# Reading a Nanobody Interface on a Fido Domain, One Change at a Time

Target, a bacterial Fido domain-containing protein: MPDWDADSPRLQQNLRSVLRRIRDSARARELPTVEAARSWHAEMLTGLDLPGMRYAGAFRGEAGLEHAEVRVGRHLGVRAADVGATLTAFERVLHSAVTRLDELVPRDAALDADRIAAVLELCAWAHAEWIRIHPFVNGNGRTARLWANGLAMRYGLPPFVRLRPRPDDDDYGAAGEQAMLGNWGLTAAVFRRMLLRFLDEASQDT

Starting binder, a nanobody (VHH), numbered sequentially along the chain shown: QVQLVESGGGLVQPGRSLRLSCAASGYTVGDYFSAWYRQAPGKQRELVASIFIGGITLYADSVKGRFTISRDNGKNTVYLQMNSLKPEDTAVYYCNVGDERYWGQGTQVTVSS

The predicted pose of the binder on its target:
């Protein structure tokens, strides 16, 4: 029996292509945008025979999705009618953050503990806030993980958040529930562990 | 209706301290990034300190260990404690809360012997 999530050659190819584009954008320090995240979602789903393919790259609240409401467990995502305005606010905060962090972490700067902590805080905030908004009908978790990896790579950290299968940290699911309440502290704790694990595994592969 | 009012600048001798305040209205400082910038005569505005949404602080190398950014959400105010001031710190200091559209008038800091 084929394992679509683990072994789909098309999905794996699409994810590699999206990650390459994100890495290039991070290295160039291009301004990260909500429209780029739309394109990541559309590209991930390209050529897949999945239910709801017509919604690839479409946010809730847009044409055809004006009333599409979503849940994560007991928690509702941002109302479809408010997704657009909420994404505009997300992008504004994100731009303010990367503008300041770009200045305080120049391309040739060594990453000390304070800089790593600031980058991880931004990664965790972006991931958790994307989960809280839940702007797509499906694929929000993978897109949130792409946000975290893109911001990490922007400042010279590895793409430490596993995209597929989802992270196996015992608190990752609980962090997502806390994110729905506007609390992203557990996401930050999970990401710190995931970065340390990633770096430990990389050193053992030599 | 967003207003940012900086205060606390002045003329001081090297080695002394100043505390700058940025009172915000129309914005809740705890919901956004806050930063202090400075601009010396003939130079570009530079970021000196930032406090992130979750409270993590980060500093330019030139002020690290001497300057401390903080906030008081109850007073909706951001602070910059400046210790061990040097002539090189002479500048107009600006706060910025939220996105880059909103700036205060600035407060002059002059460090001179």
């Amino acid at each position: 029996m084929p394992d679509w999530d683990a072994d789909s050659p098309r999905l794996q190819q699409n994810l590699r292509s999206v990650l390459r584009r994100i890495r290039d954008s991070a290295r160039a320090r291009e301004l990260p945008t909500v429209e780029a995240a739309r394109s990541w979602h559309a590209e991930m789903l390209t050529g897949l025979d999945l239910p709801g393919m017509r919604y690839a790259g479409a946010f809730r609240g847009e044409a055809g999705l004006e009333h599409a409401e979503v849940r994560v467990g007991r928690h509702l995502g941002v109302r479809a009618a408010d997704v657009g305005a909420t994404l505009t606010a997300f992008e504004r905060v994100l731009h303010s953050a990367v503008t300041r962090l770009d200045e305080l972490v120049p391309r040739d700067a060594a990453l000390d503990a304070d800089r790593i902590a600031a980058v991880l805080e931004l990664c965790a905030w972006a991931h958790a806030e994307w989960i809280r908004i839940h702007p797509f009908v499906n694929g929000n978790g993978r897109t949130a993980r792409l946000w975290a990896n893109g911001l990490a790579m922007r400042y010279g950290l590895p793409p430490f958040v596993r995209l597929r299968p989802r992270p196996d940290d015992d608190d990752y699911g609980a962090a997502g529930e806390q994110a729905m309440l506007g609390n992203w502290g557990l996401t930050a704790a999970v990401f710190r562990r995931m970065l340390l694990r990633f770096l430990d595994e990389a050193s053992q592969d030599t | 209706q967003v207003q940012l009012v900086e205060s606390g600048g002045g003329l001081v001798q090297p080695g002394r301290s100043l505390r700058l305040s940025c009172a915000a209205s129309g914005y809740t400082v705890g919901d956004y990034f806050s930063a202090w910038y400075r601009q010396a005569p003939g130079k570009q505005r530079e970021l000196v300190a930032s406090i992130f949404i979750g409270g993590i602080t980060l500093y330019a190398d030139s002020v690290k260990g001497r300057f401390t950014i903080s906030r008081d959400n109850g007073k909706n105010t951001v602070y910059l404690q400046m210790n061990s001031l040097k002539p090189e710190d002479t500048a107009v200091y600006y706060c910025n809360v939220g996105d880059e559209r909103y700036w205060g008038q600035g407060t002059q800091v002059t460090v001179s012997s």

Every structure and every binding outcome described here comes from a computer model's prediction, not from a laboratory measurement.

## Three loops against the target's helices

Trial 1 takes the starting design as its parent and makes four changes: Y32→I in CDR1, L58→I in CDR2, and G98→Y and D99→G in CDR3. In the parent, Y32 rests against target V93, and L58 sits against target L104, D114 and R115. G98 makes a backbone hydrogen bond to target S96 and another to R100, while D99 forms a salt bridge with target R92. With all four changes in place, computed binding goes down sharply, and the starting design remains the parent. The model no longer settles on a trustworthy placement, so there are no new contacts to read. One likely contributor is D99→G, since glycine has no charge to offer R92, but the four changes cannot be separated.

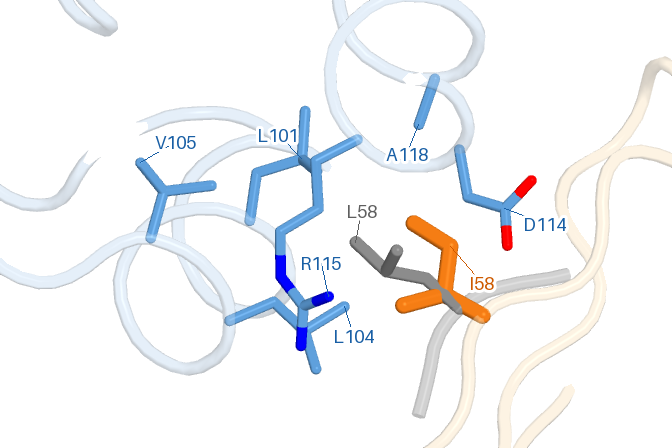
Close-up of L58→I from trial 1, with the old side chain gray, the new one orange and target residues including L104, D114 and R115 blue. Only one of the repeated predictions is pictured each time, with dashes for its possible hydrogen bonds; the description keeps to bonds found in a majority of the models.

Trial 2 makes two changes to the same parent: F33→D in CDR1 and G55→P in CDR2. F33 lies against target A97 and R100, offering a flat aromatic ring; G55 only grazes target E121. The pair is predicted to be neutral, and the parent is kept. D33 swaps one kind of contact for another: it forms a salt bridge with target R100 and hydrogen bonds to S96 and to the backbone of A97. P55 still only grazes E121. Nearby, Y37 gains hydrogen bonds to target R100 and E103, while L47 loses its contacts with those two residues and K64 loses its salt bridge with D112. A reasonable inference is that the new charge pairing roughly pays for the lost aromatic surface.

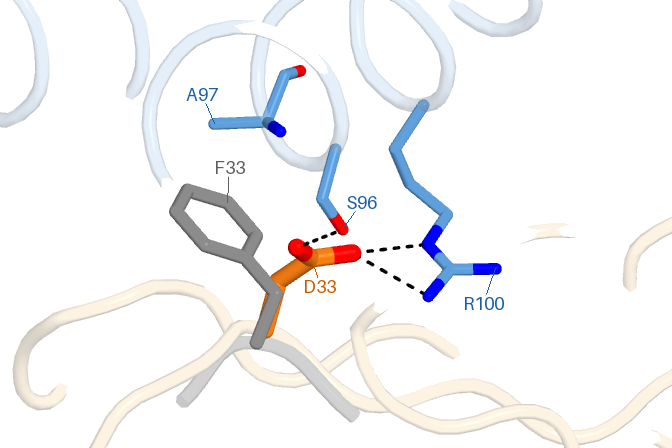
Close-up of F33→D from trial 2, beside target residues S96, A97 and R100.

Trial 3 again starts from the starting design, with S50→E and G54→N, both in CDR2. S50 lies at the edge of the interface, just reaching target R100 and L104. G54 makes a backbone hydrogen bond to target E121. The variant is far less likely to bind, by the model, so neither change is carried forward. Its position on the target is too uncertain to show what E50 or N54 would touch. An acid near R100 looks favorable on charge alone, so simple charge matching does not explain this result.

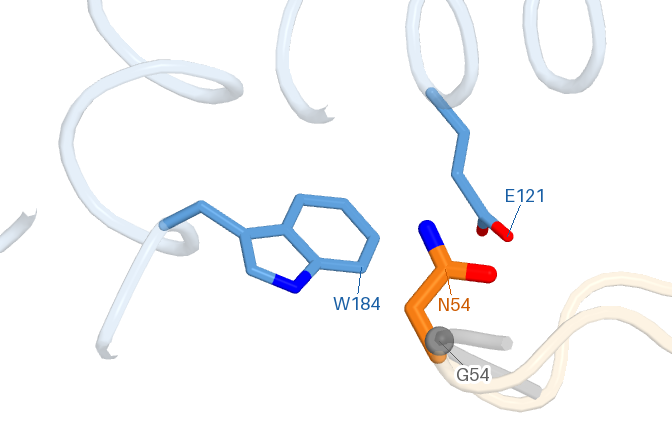
Close-up of G54→N from trial 3, with the variant laid onto the earlier design's pose near target E121 and W184.

## The CDR2 tip and the F33 contact

Trial 4 makes four changes to the starting design: G54→W and I56→T in CDR2, and E100→D and R101→S in CDR3. G54 has its backbone hydrogen bond to target E121, and I56 sits against target A118 and E121. E100 hydrogen-bonds to target T99, and R101 lies close to target R92, which carries the same positive charge. Computed binding goes up by a large margin, and all four changes pass into a new parent. W54 now hydrogen-bonds to E121 and covers target L122, W125 and W184, while T56 hydrogen-bonds to E121. D100 and S101 have no steady contact with the target. F33 also reaches S96, and Y37 engages E103, though Y32 loses V93, A35 loses R100 and I53 loses W125. Tryptophan's large aromatic surface probably suits this greasy, aromatic patch, although the trial does not isolate it from its three companions.

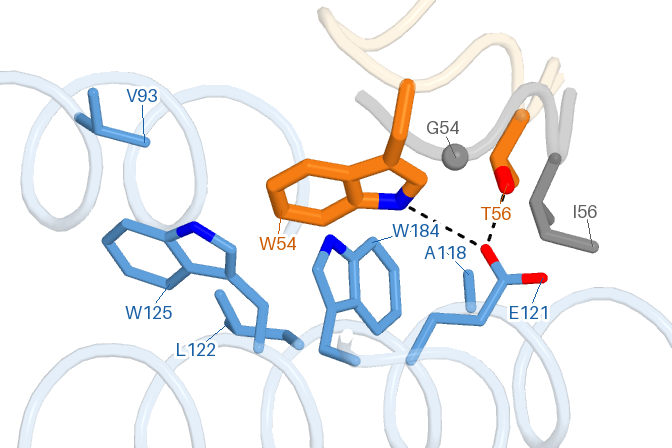
Close-up of G54→W and I56→T from trial 4, with target residues including A118, E121, L122, W125 and W184.

Trial 5 works on the parent from trial 4, with F33→H in CDR1 and F52→L in CDR2. F33 now touches target V93, S96, A97 and R100, and F52 lies against target L101. Together the changes are predicted to be deleterious, by a plain but not extreme amount, and the parent stands. H33 keeps its contacts with S96, A97 and R100 and adds a hydrogen bond to the backbone of V93. L52, however, only brushes R100. L58 gains L101 but loses D114, and W54 loses its hydrogen bond to E121. The loss of aromatic surface at position 52 may contribute, though histidine's share is unknown.

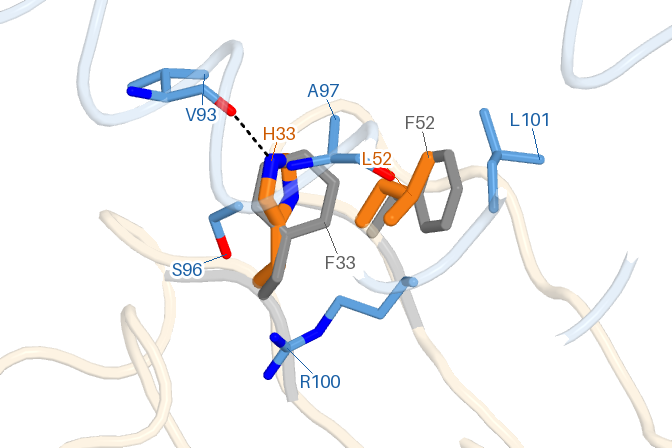
Close-up of F33→H and F52→L from trial 5, near target V93, S96, A97, R100 and L101.

Trial 6 changes four positions in that parent: F33→R in CDR1, S50→Q and L58→F in CDR2, and G98→N in CDR3. F33 has the four contacts just described, and S50 sits against target R100. L58 covers target L104, D114, R115 and A118, while G98 makes a backbone hydrogen bond to R100. By the model, the combination is much less likely to bind, and none of it is kept. The predicted placement is too unsure to supply new contacts. R33 would bring a positive charge toward the positive R100, a plausible source of trouble, but three other changes came with it.

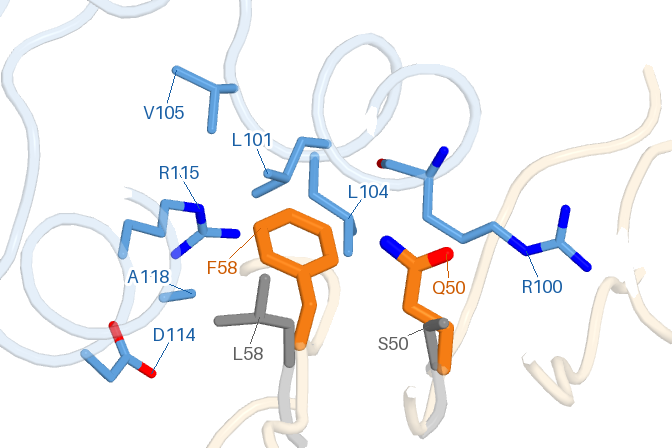
Close-up of L58→F and S50→Q from trial 6, with the variant laid onto the earlier design's pose near target R100, L104, D114, R115 and A118.

Trial 7 keeps the same parent and changes F33→L in CDR1 and T56→Y in CDR2. F33 offers its ring to V93, S96, A97 and R100 of the target; T56 is a small polar residue hydrogen-bonded to target E121. The two changes are predicted to be strongly deleterious, leaving the parent in place. The model gives no dependable view of L33 or Y56 against the target. Leucine is greasy but has no aromatic ring, which may matter beside R100; the bulkier Y56 could equally be responsible.

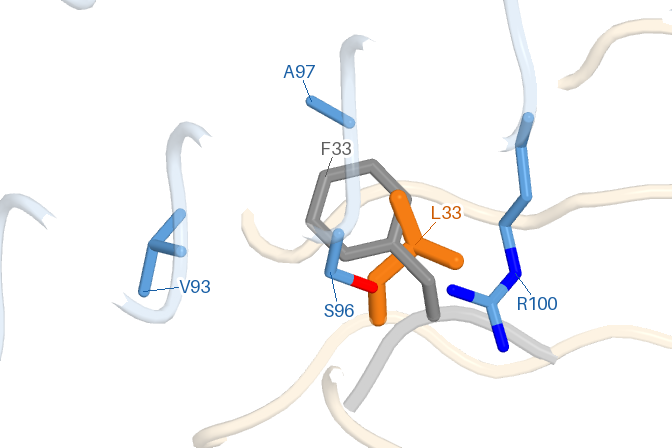
Close-up of F33→L from trial 7, near target V93, S96, A97 and R100.

Trial 8 pairs F33→R with W54→S on the parent from trial 4. The first position has the contacts described above. At the second, W54 hydrogen-bonds to target E121 and lies against L122, W125 and W184. Computed binding falls steeply, and the parent is unchanged. Again, no reliable placement emerges. Serine is too small to replace tryptophan's aromatic surface, and R33 would face R100 with a like charge; the trial cannot say how much each contributes.

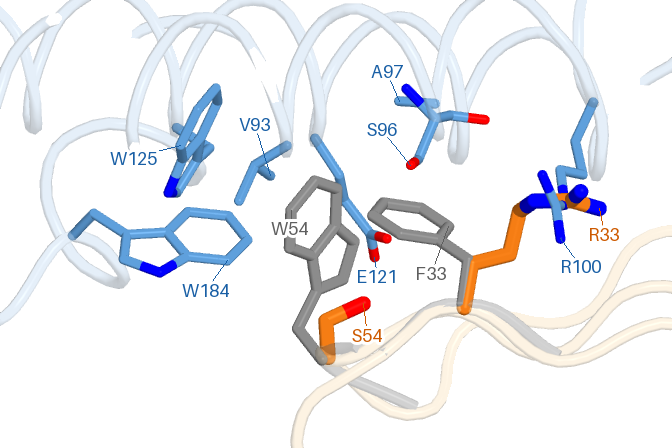
Close-up of W54→S and F33→R from trial 8, with the variant laid onto the earlier design's pose near target R100, E121, W125 and W184.

Trial 9 pairs W54→S with T56→L, both in CDR2 of the same parent. Both old side chains hydrogen-bond to target E121, and W54 also covers the neighboring L122, W125 and W184. The model makes this variant far less likely to bind, so W54 and T56 stay. Where the variant would sit is unclear. The likely cost is both aromatic surface and polar contact, because S54 is small and leucine's side chain cannot hydrogen-bond to E121.

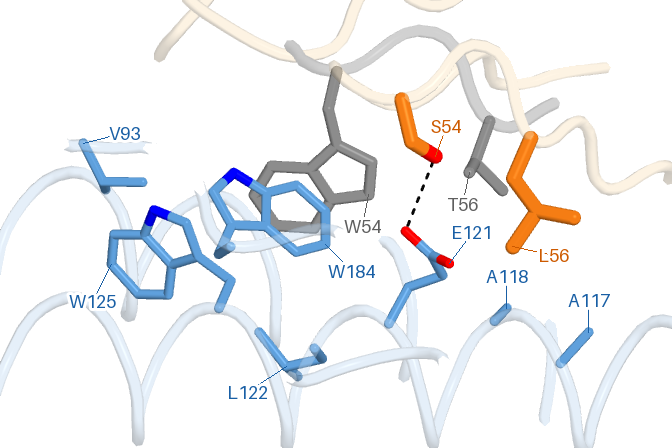
Close-up of W54→S and T56→L from trial 9, near target A118, E121, L122, W125 and W184.

## From the L58 patch to the E121 corner

Trial 10 makes four changes to the trial 4 parent: T56→R, L58→R and Y59→F in CDR2, and G98→D in CDR3. T56 hydrogen-bonds to target E121, and L58 covers target L104, D114, R115 and A118. Y59 and G98 contribute backbone hydrogen bonds, to target R115 and R100 respectively. The set is predicted to be severely deleterious, and the parent carries on unaltered. No trustworthy contacts can be assigned to the new residues. R58 would replace a greasy side chain with a positive one near R115, which is a likely problem, though not one this trial isolates.

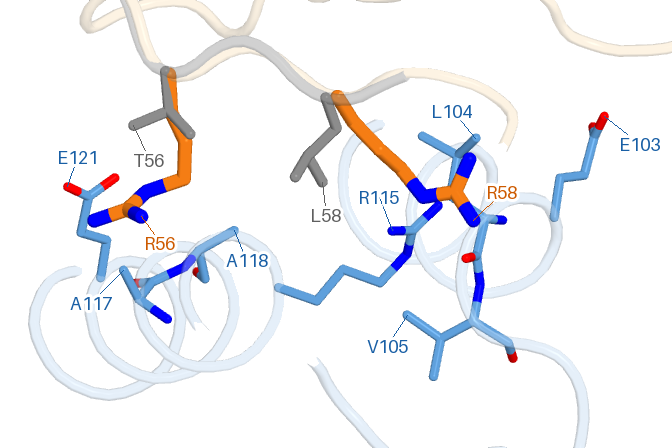
Close-up of L58→R and T56→R from trial 10, with the variant laid onto the earlier design's pose near target L104, R115, A118 and E121.

Trial 11 makes Y32→Q in CDR1 and W54→M in CDR2, still on the parent from trial 4. Y32 now does little more than graze target R92, whereas W54 has its hydrogen bond to E121 and its broad contact with L122, W125 and W184. Computed binding drops by a large amount, and the parent holds. This time the contacts are visible: Q32 just grazes V93, while M54 makes a backbone hydrogen bond to E121 and touches E121, W184 and G185, but no longer L122 or W125. T56 gains A117, F33 loses S96, and Y37 loses E103. Methionine is greasy but not aromatic, so it probably makes a poorer partner for the tryptophans.

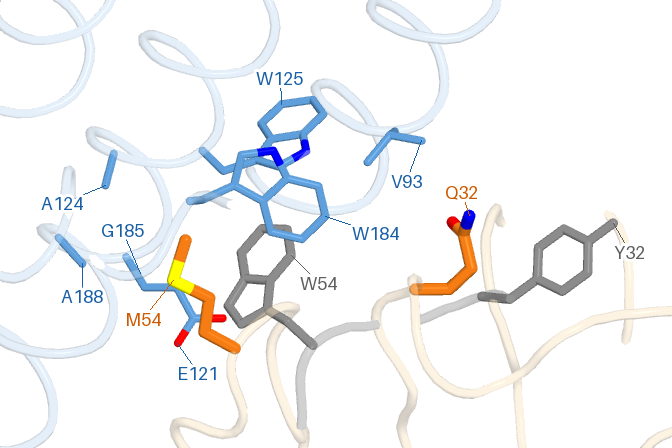
Close-up of W54→M and Y32→Q from trial 11, near target V93, E121, W125, W184 and G185.

Trial 12 changes L58→K in CDR2 and G98→D in CDR3 of that parent. L58 lies against L104, D114, R115 and A118 of the target, and G98 has its backbone hydrogen bond to target R100. The result is a steep predicted loss of binding, and neither change is retained. The model offers no dependable new contacts. As with arginine at this position, K58 would bring positive charge near R115, a plausible cost that G98→D prevents us from isolating.

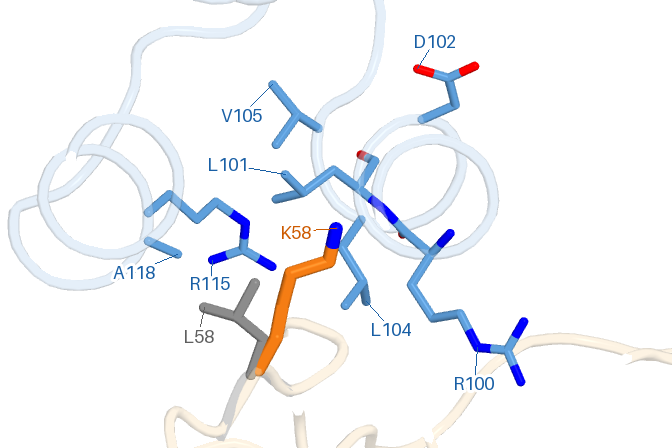
Close-up of L58→K from trial 12, with the variant laid onto the earlier design's pose near target L104, R115 and A118.

## The rim and the center

Trial 13 makes Y32→N in CDR1 and I53→P in CDR2, once more on the parent from trial 4. Y32 only grazes target R92, and I53 lies against target V93. Together they are predicted to be beneficial, a plain gain, and both enter the new parent. Neither N32 nor P53 makes steady contact with the target. L47 gains a backbone hydrogen bond to target E103, while F33 loses V93 and Y37 loses its contacts with E103. These mixed shifts do not clearly explain the gain.

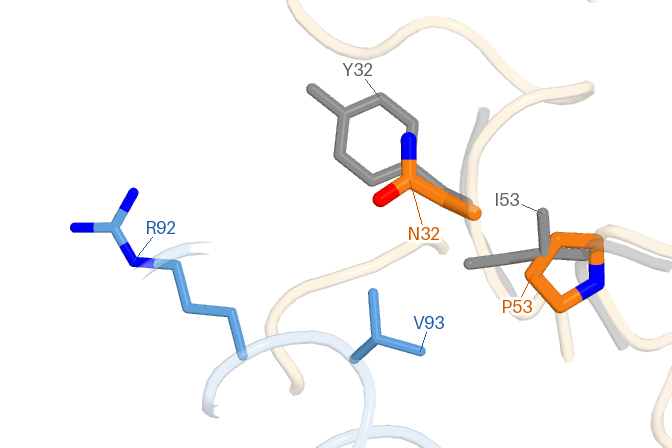
Close-up of I53→P and Y32→N from trial 13, near target R92 and V93.

Trial 14 builds on the parent from trial 13, with F33→Y in CDR1 and Y59→E in CDR2. F33 touches target S96, A97 and R100, and Y59 makes a backbone hydrogen bond to target R115. The pair is predicted to be strongly deleterious, so the parent remains. Y33 hydrogen-bonds to R100 but gives up S96 and A97; E59 keeps the backbone hydrogen bond. Y37 gains a hydrogen bond to R100, and F52 and W54 reach A97, but L47 loses its backbone bond to E103, S50 loses R100 and F52 loses A118. The added polar hydroxyl may suit the spot beside A97 less well, yet the contacts only partly account for so large a fall.

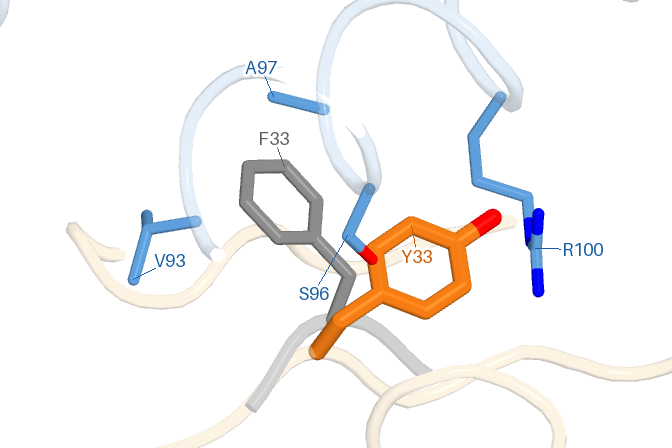
Close-up of F33→Y from trial 14, near target V93, S96, A97 and R100.

Trial 15 uses the same parent and changes W54→G in CDR2 and G98→V in CDR3. W54 hydrogen-bonds to target E121 and covers L122, W125 and W184; G98 makes its backbone hydrogen bond to target R100. The model considers the variant far less likely to bind, and the parent is kept. G54 retains only a backbone hydrogen bond to E121, while V98's backbone bonds to S96 instead of R100. F33 regains V93 and makes a backbone hydrogen bond to R100, but loses its packing against S96 and R100. A35 gains contact with R100, and L47 loses its backbone bond to E103. Glycine has no side chain to cover the aromatic patch, which probably accounts for part of the fall.

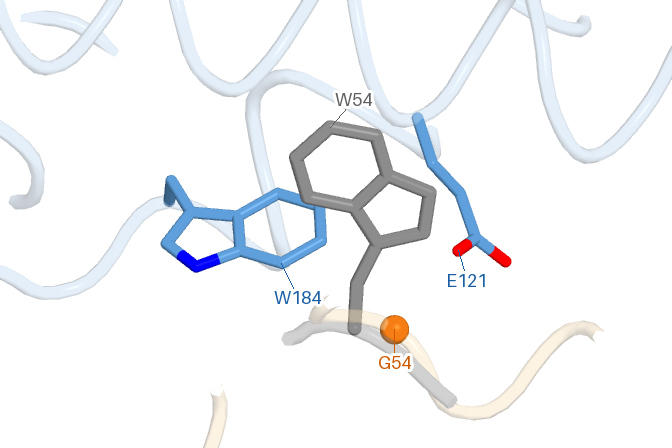
Close-up of W54→G from trial 15, with the old binder laid onto the new pose near target E121 and W184.

## The complete interface

The best design overall is the parent from trial 13. It carries Y32→N, I53→P, G54→W, I56→T, E100→D and R101→S, and its computed binding is far above that of the starting design.

Final binder: QVQLVESGGGLVQPGRSLRLSCAASGYTVGDNFSAWYRQAPGKQRELVASIFPWGTTLYADSVKGRFTISRDNGKNTVYLQMNSLKPEDTAVYYCNVGDDSYWGQGTQVTVSS

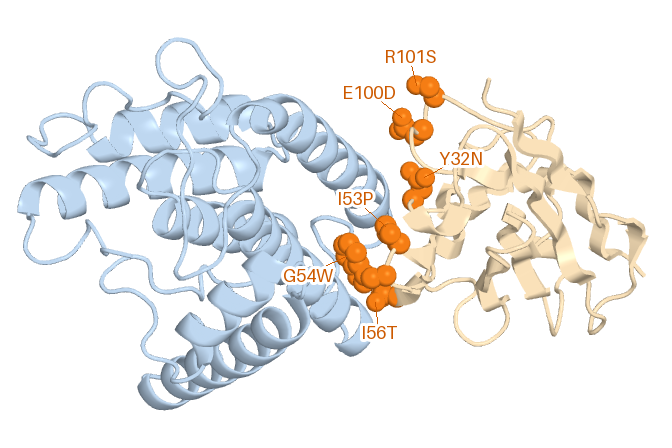
The whole final complex, with the target pale blue, the binder pale orange and the side chains that differ from the start shown as orange spheres.

## What this target wants from a binder

The predictions most consistently favor a large aromatic side chain at position 54, where W54 meets target E121, L122, W125 and W184. Serine, methionine and glycine there all came with large predicted losses, though always alongside another change. Next to it, the predictions favor a small polar residue at 56: T56 hydrogen-bonds to E121, and the sets containing tyrosine, leucine or arginine all fared much worse.

At 33, phenylalanine remains the favored choice against S96, A97 and R100. Arginine is best avoided near R100. Aspartate was neutral in the starting design, so an acid may be tolerated, but that was not tested in the later parents. At 58, leucine suits the mixed patch of L104, D114, R115 and A118; isoleucine, phenylalanine, arginine and lysine all appeared in losing sets, with positive charge the easiest to fault.

Keeping G98 is also favored, since every set that replaced it lost heavily, although none tested it alone. F52 against L101 and A118, L47 against R100, E103 and L104, and K64 paired with D112 complete the predicted core. Not every position needs to touch the target: N32 and P53 came with a predicted gain without steady contacts, for reasons that remain unclear.